Nanobody design against a G39P-type replicative helicase inhibitor

The target was a replicative helicase inhibitor G39P N-terminal domain-containing protein from unclassified Caudoviricetes, and the sequence used may be only one domain of it. The site consisted mainly of a helical face, the loop following it and part of a later helix. The binder was a 118-residue nanobody (VHH), numbered sequentially along the chain rather than by an antibody scheme.

Target sequence: MTPPEVVRLLAIIATFDNRRVEESTIAAWSAVFDGTPWTFEECRQAVIRHARDSTDYLQPAHVIRGARIVRDEAERDERRQRALNPPPREVGVPKPENFDALVKQAQEEARAARSTG

Starting binder sequence: QVQLQESGGGLVQPGGSLRLSCIASGRTSSIAKMGWFRQVPGKERTFVSGINLENGRTYYVNSVKGRFTISRDRAKNTVYLQMNSLKPEDTAVYYCAAADYGDVFSYWGQGTQVTVSS

Predicted complex (target, then binder):
């Protein structure tokens, strides 16, 4: 997951539990998800699933375990039923070369999301 | 199983420098990321810096950028945190952390105290 995708995910999480999404939060989550195989959509579904099924405070481990489950279920369910409804498009965002700029952008996006929420 | 051992903490005056080391031992071949967290008593442990051992990418919180540098010695399974221009607000217990490929930081050291005081 790219750092812009991490920011988008944290904004979604914040709508459920009103956590503050600070620069250190974004830096830590970006470090955790760098080089992981899970897509934004799998992680987004994992977040929604966690919000439905648990009252535990959401940690990156919940998202990673949830994303694995989402992938495993999708693979099991659906060789033939790819869809009458196309899956949500993943945005293929290149990994950023400048983490500092992304951290700054992510803070501004998180701040904006809390302002409108 | 992975064991992490920090060293290099201590007492230093503001503006001073310290170099933290973290040696990984045990089943280290799956370790894909290493990093540093810090904790002030009564507060949550917070991310400071990290390095992806597969691609060499480094991560820093803004409060330490330009002052701290994370690096690695692949042959020794060791990660370093060079801390320059230390401030009183850098005072904390510093923890080394590591993660397997595709996972969160789940291995933790015992911590090393860094105290910045005039």
């Amino acid at each position: 997951m790219t750092p812009p995708e991490v920011v988008r995910l944290l904004a979604i999480i914040a709508t459920f539990d009103n956590r503050r999404v600070e620069e250190s939060t974004i830096a830590a989550w970006s470090a955790v998800f760098d080089g992981t195989p899970w897509t934004f959509e799998e992680c987004r579904q994992a977040v929604i699933r966690h919000a439905r099924d648990s009252t535990d405070y959401l940690q990156p481990a919940h998202v990673i375990r949830g994303a694995r489950i989402v992938r495993d279920e999708a693979e099991r369910d659906e060789r033939r039923q790819r869809a009458l409804n196309p899956p949500p498009r993943e945005v293929g965002v290149p990994k950023p070369e400048n983490f500092d700029a992304l951290v700054k952008q992510a803070q501004e996006e998180a701040r904006a999301a809390r302002s409108t929420g | 199983q992975v064991q992490l051992q920090e060293s290099g903490g201590g007492l230093v005056q503001p503006g001073g420098s310290l170099r933290l080391s973290c040696i990984a031992s045990g089943r280290t071949s799956s370790i894909a990321k290493m990093g540093w967290f810090r904790q002030v008593p009564g507060k949550e442990r917070t991310f400071v810096s990290g390095i992806n051992l597969e691609n060499g990418r480094t991560y820093y919180v803004n409060s330490v950028k330009g002052r701290f540098t994370i690096s690695r010695d692949r042959a020794k399974n060791t990660v370093y945190l060079q801390m320059n221009s230390l401030k009183p607000e850098d005072t904390a217990v510093y923890y080394c952390a590591a993660a397997d490929y595709g996972d969160v930081f789940s291995y933790w050291g015992q911590g090393t105290q860094v105290t910045v005081s005039s």

All structures and outcomes here were computed, with a prediction rather than an assay deciding each comparison.

In the starting model, binder framework residues F47, V61 and N62 lay along the target helix from E23 to A31. Binder N52, R57 and Y59 in CDR2 gathered around target D34, while K33 in CDR1 and V104 and F105 in CDR3 met target V32. Each round made one edit to the working design, meaning the best design up to that point.

Round 1 tried G102R in CDR3, where the glycine only grazed target T36, P37, W38 and I64. The change was predicted to hurt binding. The arginine variant could not be placed on the target with confidence. Glycine takes little room and allows unusual backbone angles, and the loop probably needed one or both of those properties. G102 was kept.

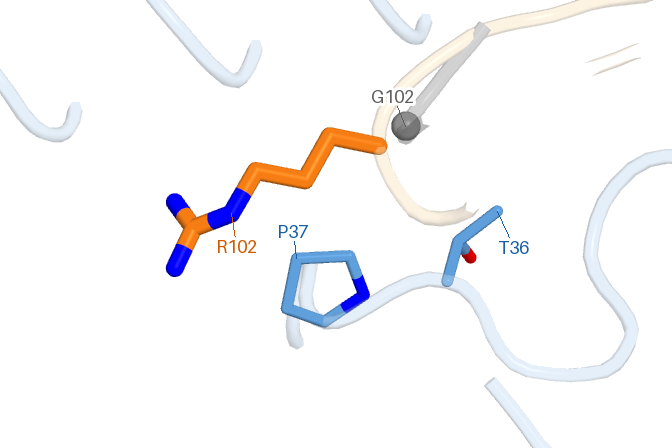
G102R near target T36 and P37, with the old side chain in gray, the new one in orange and target residues in blue, as in all the close-ups. Here and below, any dashes link polar atoms that lie close in one sampled model; some don't hold up in repeat predictions, and the text doesn't count them.

Round 2 tested F105Y, at a CDR3 phenylalanine that packed against target V32. In the prediction, the variant looked like a better binder than the working design. The tyrosine also rested on V32, so the contacts did not explain the gain. It kept the aromatic ring and added a hydroxyl, which may have suited a partly exposed position. F105Y was carried forward.

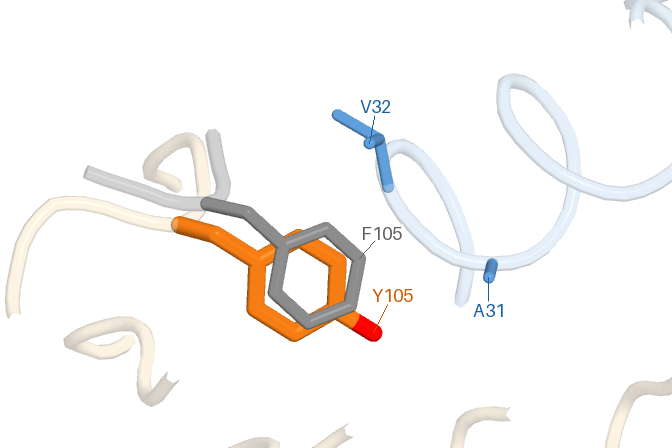
F105Y with target A31 and V32.

Round 3 made V104I next door, where the valine sat against target V32, P60 and A61. According to the prediction, the variant bound the target less well than the working design. Isoleucine reached the same residues, so its extra carbon found no new partner. The small hydrophobic patch may already have been filled by valine, which stayed.

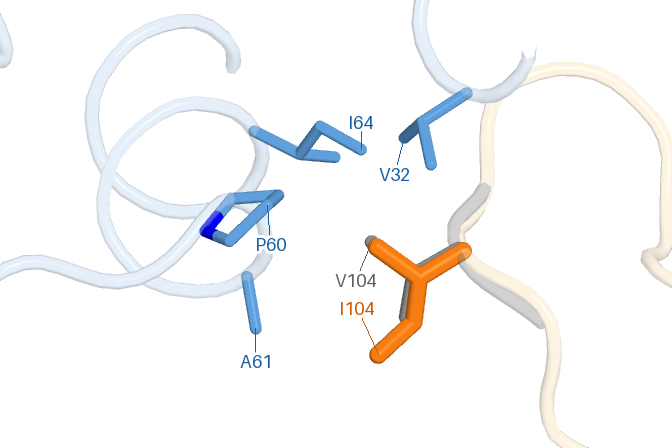
V104I with target V32, P60, A61 and I64.

Round 4 introduced N55Y in CDR2, where the asparagine made only slight contact with target D34. The computed verdict was greatly reduced binding, and the variant had no reliable placement on the target. A large ring at this position may have crowded the CDR2 loop or disturbed the neighbors that held D34. The edit was dropped.

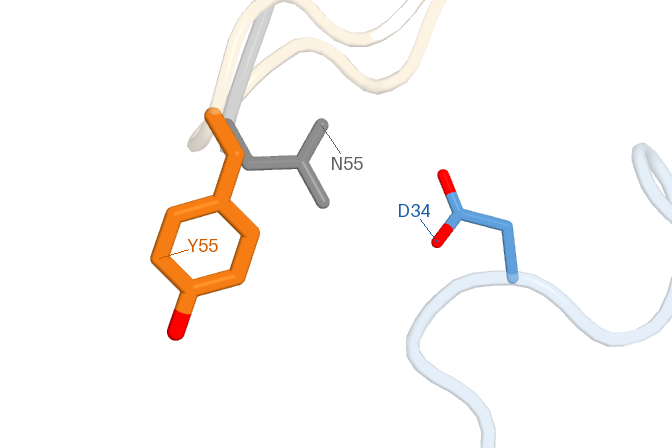
N55Y with target D34.

Round 5 tried K33A in CDR1. The lysine donated hydrogen bonds to the backbone of target V32 and D34. The change was predicted to hurt binding badly, and no dependable complex emerged. Backbone carbonyls at the C-terminal end of a helix often lack partners and make good acceptors for a lysine's charged amine. Alanine had neither the reach nor the donor group, which likely accounted for the loss, and K33 remained.

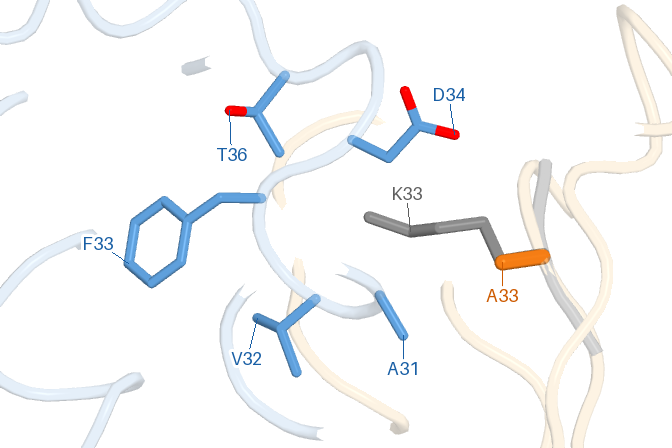
K33A, with the variant laid onto the earlier design's pose, beside target A31, V32, F33, D34 and T36.

Round 6 tested Y105N, replacing the CDR3 ring that lay on target V32. The modelled variant looked like a far worse binder than the working design, and its position on the target was uncertain. Asparagine is polar, like the tip of tyrosine, but offers little surface to a valine. Together with round 2, this suggested that the ring was the foundation of the contact and the hydroxyl a refinement. Y105 stayed.

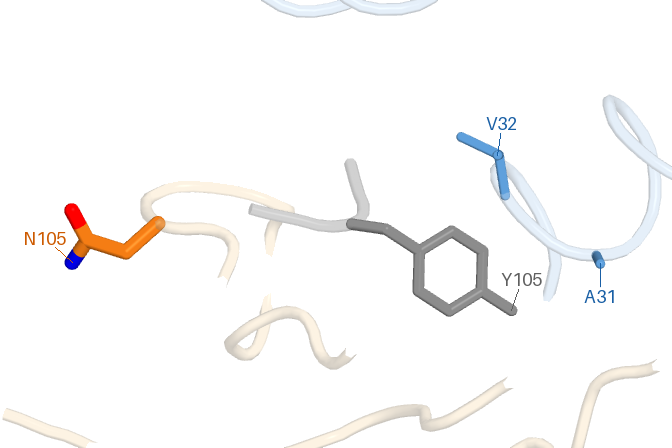
Y105N, with the variant superimposed on the earlier design's pose, beside target A31 and V32.

Round 7 made K33L, at the lysine that hydrogen-bonded to the target backbone at V32 and D34. According to the prediction, the variant bound much more weakly than the working design. It did not settle into a credible binding mode. Leucine supplied hydrophobic bulk that alanine lacked, yet neither could replace lysine, pointing to the long reach and charged amine as the important features. The edit was discarded.

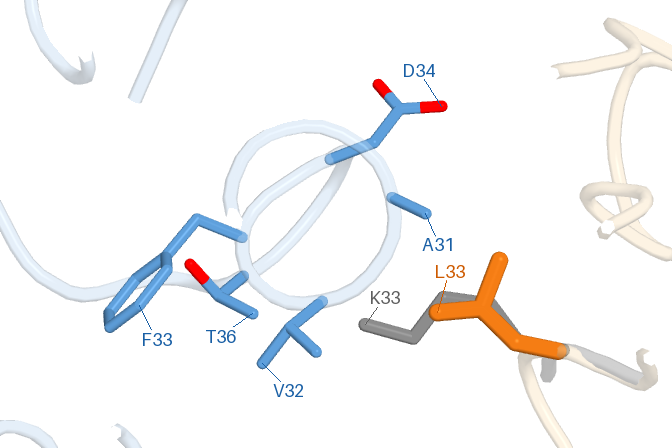
K33L, with the variant laid onto the earlier design's pose, beside target A31, V32, F33, D34 and T36.

Round 8 introduced G102T. In the working design by then, the backbone of this glycine formed a hydrogen bond with target W38. The verdict from the model was sharply reduced binding, with no trustworthy arrangement of the two proteins. Threonine is much smaller than arginine, but its branch close to the main chain restricts backbone angles. Even a modest side chain probably interfered with the loop's close approach, and glycine was retained.

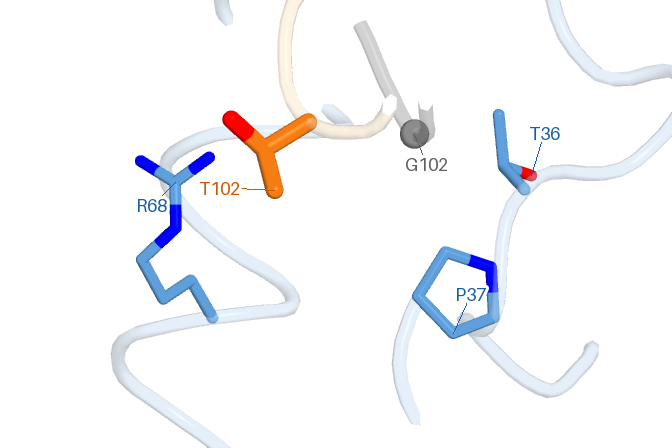
G102T with target T36, P37 and R68.

Round 9 tried A99G near the start of CDR3, where the alanine had no consistent contact with the target. The change was predicted to help binding. The glycine had no lasting contact either, so any effect was presumably indirect. Removing the methyl group may have let CDR3 settle more comfortably against the target loop. A99G joined F105Y in the working design.

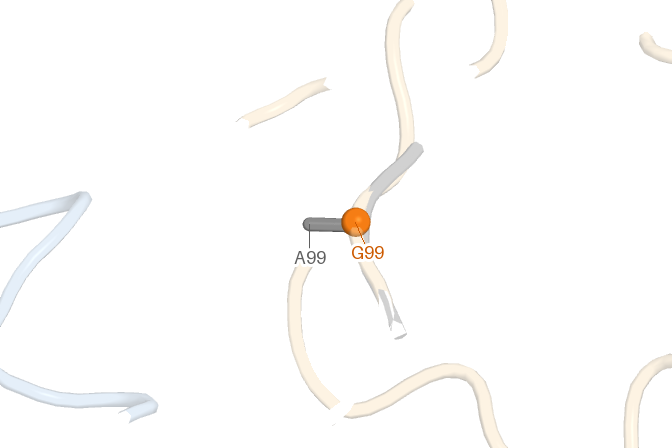
A99G, with no target residue close enough to be drawn.

Round 10 tested G102P. The glycine now made a main-chain to main-chain hydrogen bond with target G35, as well as its bond to W38. In the model, the variant looked like a much poorer binder than the working design. The pose shifted, and the proline lay against target A61, I64 and R65. Binder Y101 moved from target P37 to I64, binder V104 exchanged P60 and A61 for V32, and binder K33 gained a hydrogen bond to the D34 backbone. Proline has a constrained backbone and no amide hydrogen, so it likely could not reproduce glycine's fit to the target loop, and the new contacts did not compensate. G102 stayed.

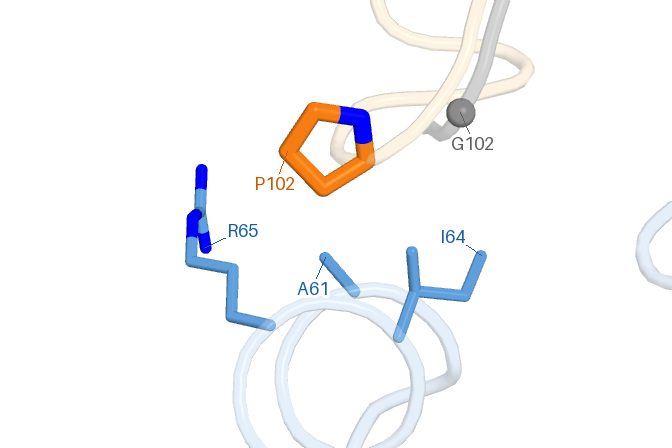
G102P, with the old binder laid onto the new pose, beside target A61, I64 and R65.

Round 11 made N52G in CDR2. The asparagine packed against target D34 and hydrogen-bonded to both its side chain and its backbone. According to the prediction, the variant bound far less well than the working design, and it could not be positioned reliably. An asparagine amide can both donate and accept hydrogen bonds at short range. Glycine removed that capacity and may also have loosened CDR2, so N52 was kept.

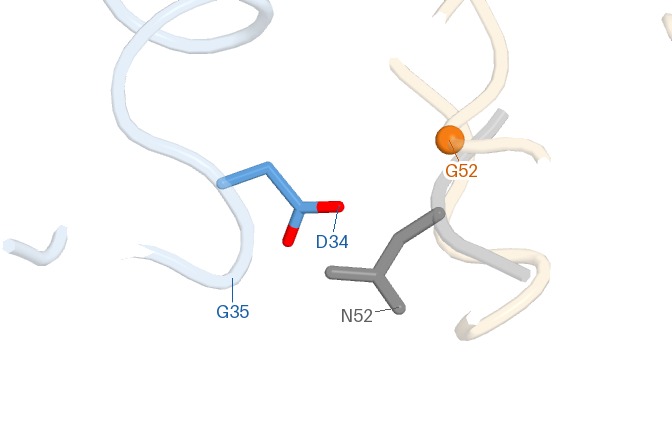
N52G with target D34 and G35.

Round 12 introduced Y101E, at a CDR3 tyrosine that rested on target T36 and P37. The predicted verdict was heavily reduced binding. The glutamate merely brushed target I64, and binder G102 lost its backbone hydrogen bond to W38. Aromatic rings pack well against proline, so the tyrosine probably helped hold its neighbor in place against the target loop. The edit was not adopted.

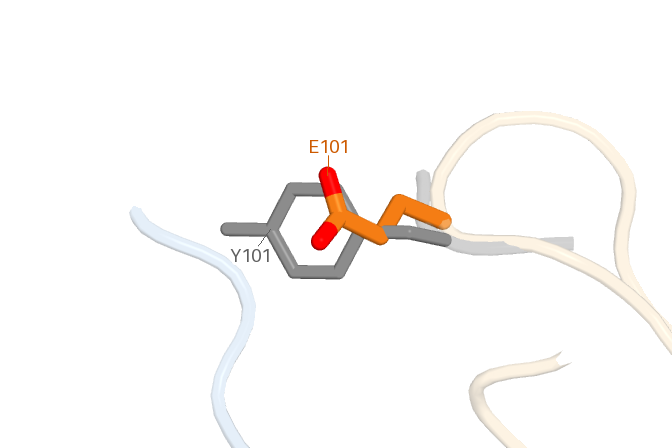
Y101E, with the old binder laid onto the new pose and no target residue near enough to be drawn.

Round 13 tried Y59L at the end of CDR2. The tyrosine lay across target S30, A31 and D34 and hydrogen-bonded to D34. The change was expected to hurt binding severely, and the model gave no convincing complex. Leucine kept hydrophobic character but lost both the flat ring and the hydroxyl. Either could have mattered, and this edit did not separate them. Y59 remained.

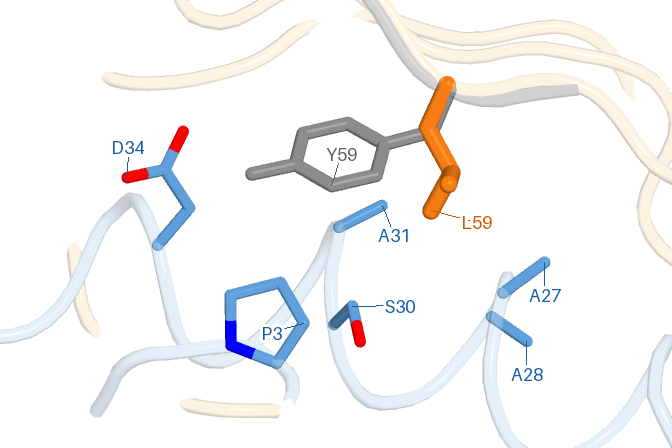
Y59L, with the variant superimposed on the earlier design's pose, beside target P3, A27, A28, S30, A31 and D34.

Round 14 tested N55E. At this stage the CDR2 asparagine formed a hydrogen bond with target D34. The variant looked, by prediction, like a better binder than the working design. The glutamate kept no regular contact with the target, and the contacts did not explain why giving up a hydrogen bond should help. A flexible, charged side chain may have turned toward solvent and left CDR2 well arranged, in a way the bulky tyrosine of round 4 could not. N55E was carried forward.

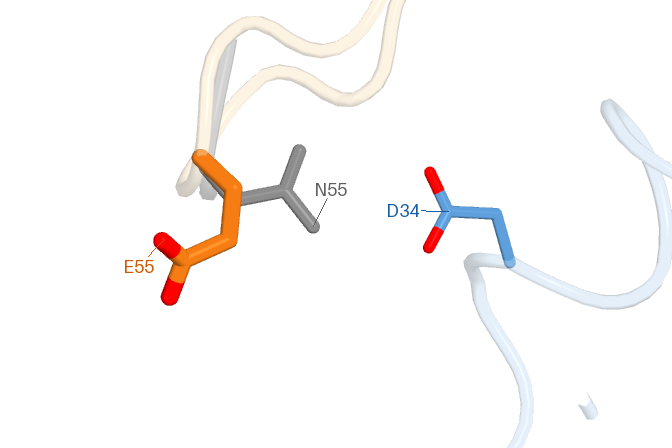
N55E with target D34.

Round 15 made D100H in CDR3, where the aspartate only skimmed target G35. According to the prediction, the variant bound about as well as the working design. Histidine made the same glancing contact, suggesting that this side chain contributed little to the interface. With no gain, D100 was left in place.

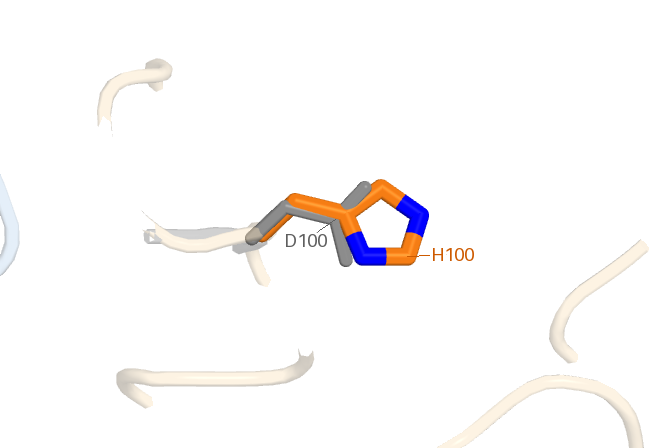
D100H, with no target residue close enough to be drawn.

Round 16 introduced Y59E, at the tyrosine that covered target S30, A31 and D34 and hydrogen-bonded to the aspartate. The computed verdict was greatly reduced binding, and the variant's placement was uncertain. Like leucine, glutamate lacked the ring and hydroxyl, and it would also have brought a negative charge near D34. The two results suggested that the position needed tyrosine's combination of packing and hydrogen bonding. The edit was dropped.

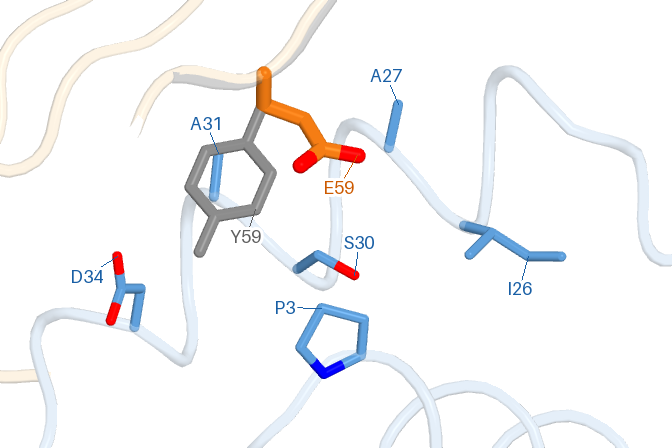
Y59E, with the variant laid onto the earlier design's pose, beside target P3, I26, A27, S30, A31 and D34.

The best design overall carried F105Y, A99G and N55E. It was predicted to bind far better than the starting nanobody, and its interface was modelled with confidence.

Final binder sequence: QVQLQESGGGLVQPGGSLRLSCIASGRTSSIAKMGWFRQVPGKERTFVSGINLEEGRTYYVNSVKGRFTISRDRAKNTVYLQMNSLKPEDTAVYYCAAGDYGDVYSYWGQGTQVTVSS

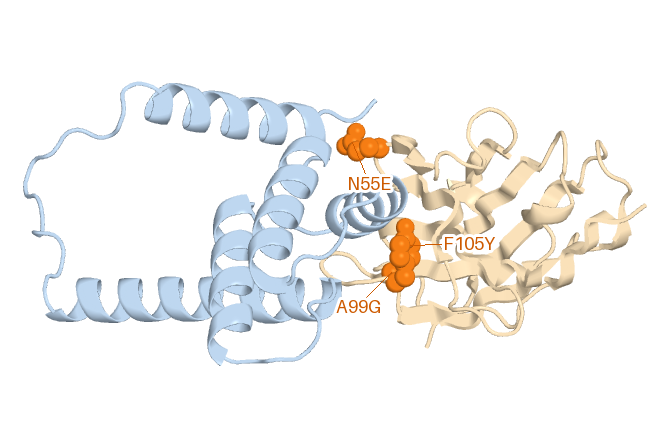
The whole final complex, with the target in pale blue, the binder in pale orange and the side chains that differ from the start as orange spheres.

The predictions favored a binder that surrounded the end of the target helix with polar partners. Binder K33 supplied a long, charged donor to the target backbone, at V32 and G35 in the final model, while the N52 amide and the Y59 ring and hydroxyl held target D34. Binder R57 formed a salt bridge with D34, and F47, V61 and N62 lay farther back along the helix, although these positions were never varied.

In CDR3, the predictions favored tyrosine at 101 against target G35, T36 and P37, glycine at 102 for backbone bonds to G35 and W38, a compact valine at 104 against P60 and A61, and tyrosine at 105 over A31 and V32. Glycine at 99 and glutamate at 55 were preferred without any steady target contact, and position 100 accepted aspartate or histidine. The changes to avoid, by prediction, were replacing G102, adding bulk at 104 or a ring at 55, removing the hydrogen-bonding groups at 33 or 52, and giving up the aromatic rings at 59, 101 or 105.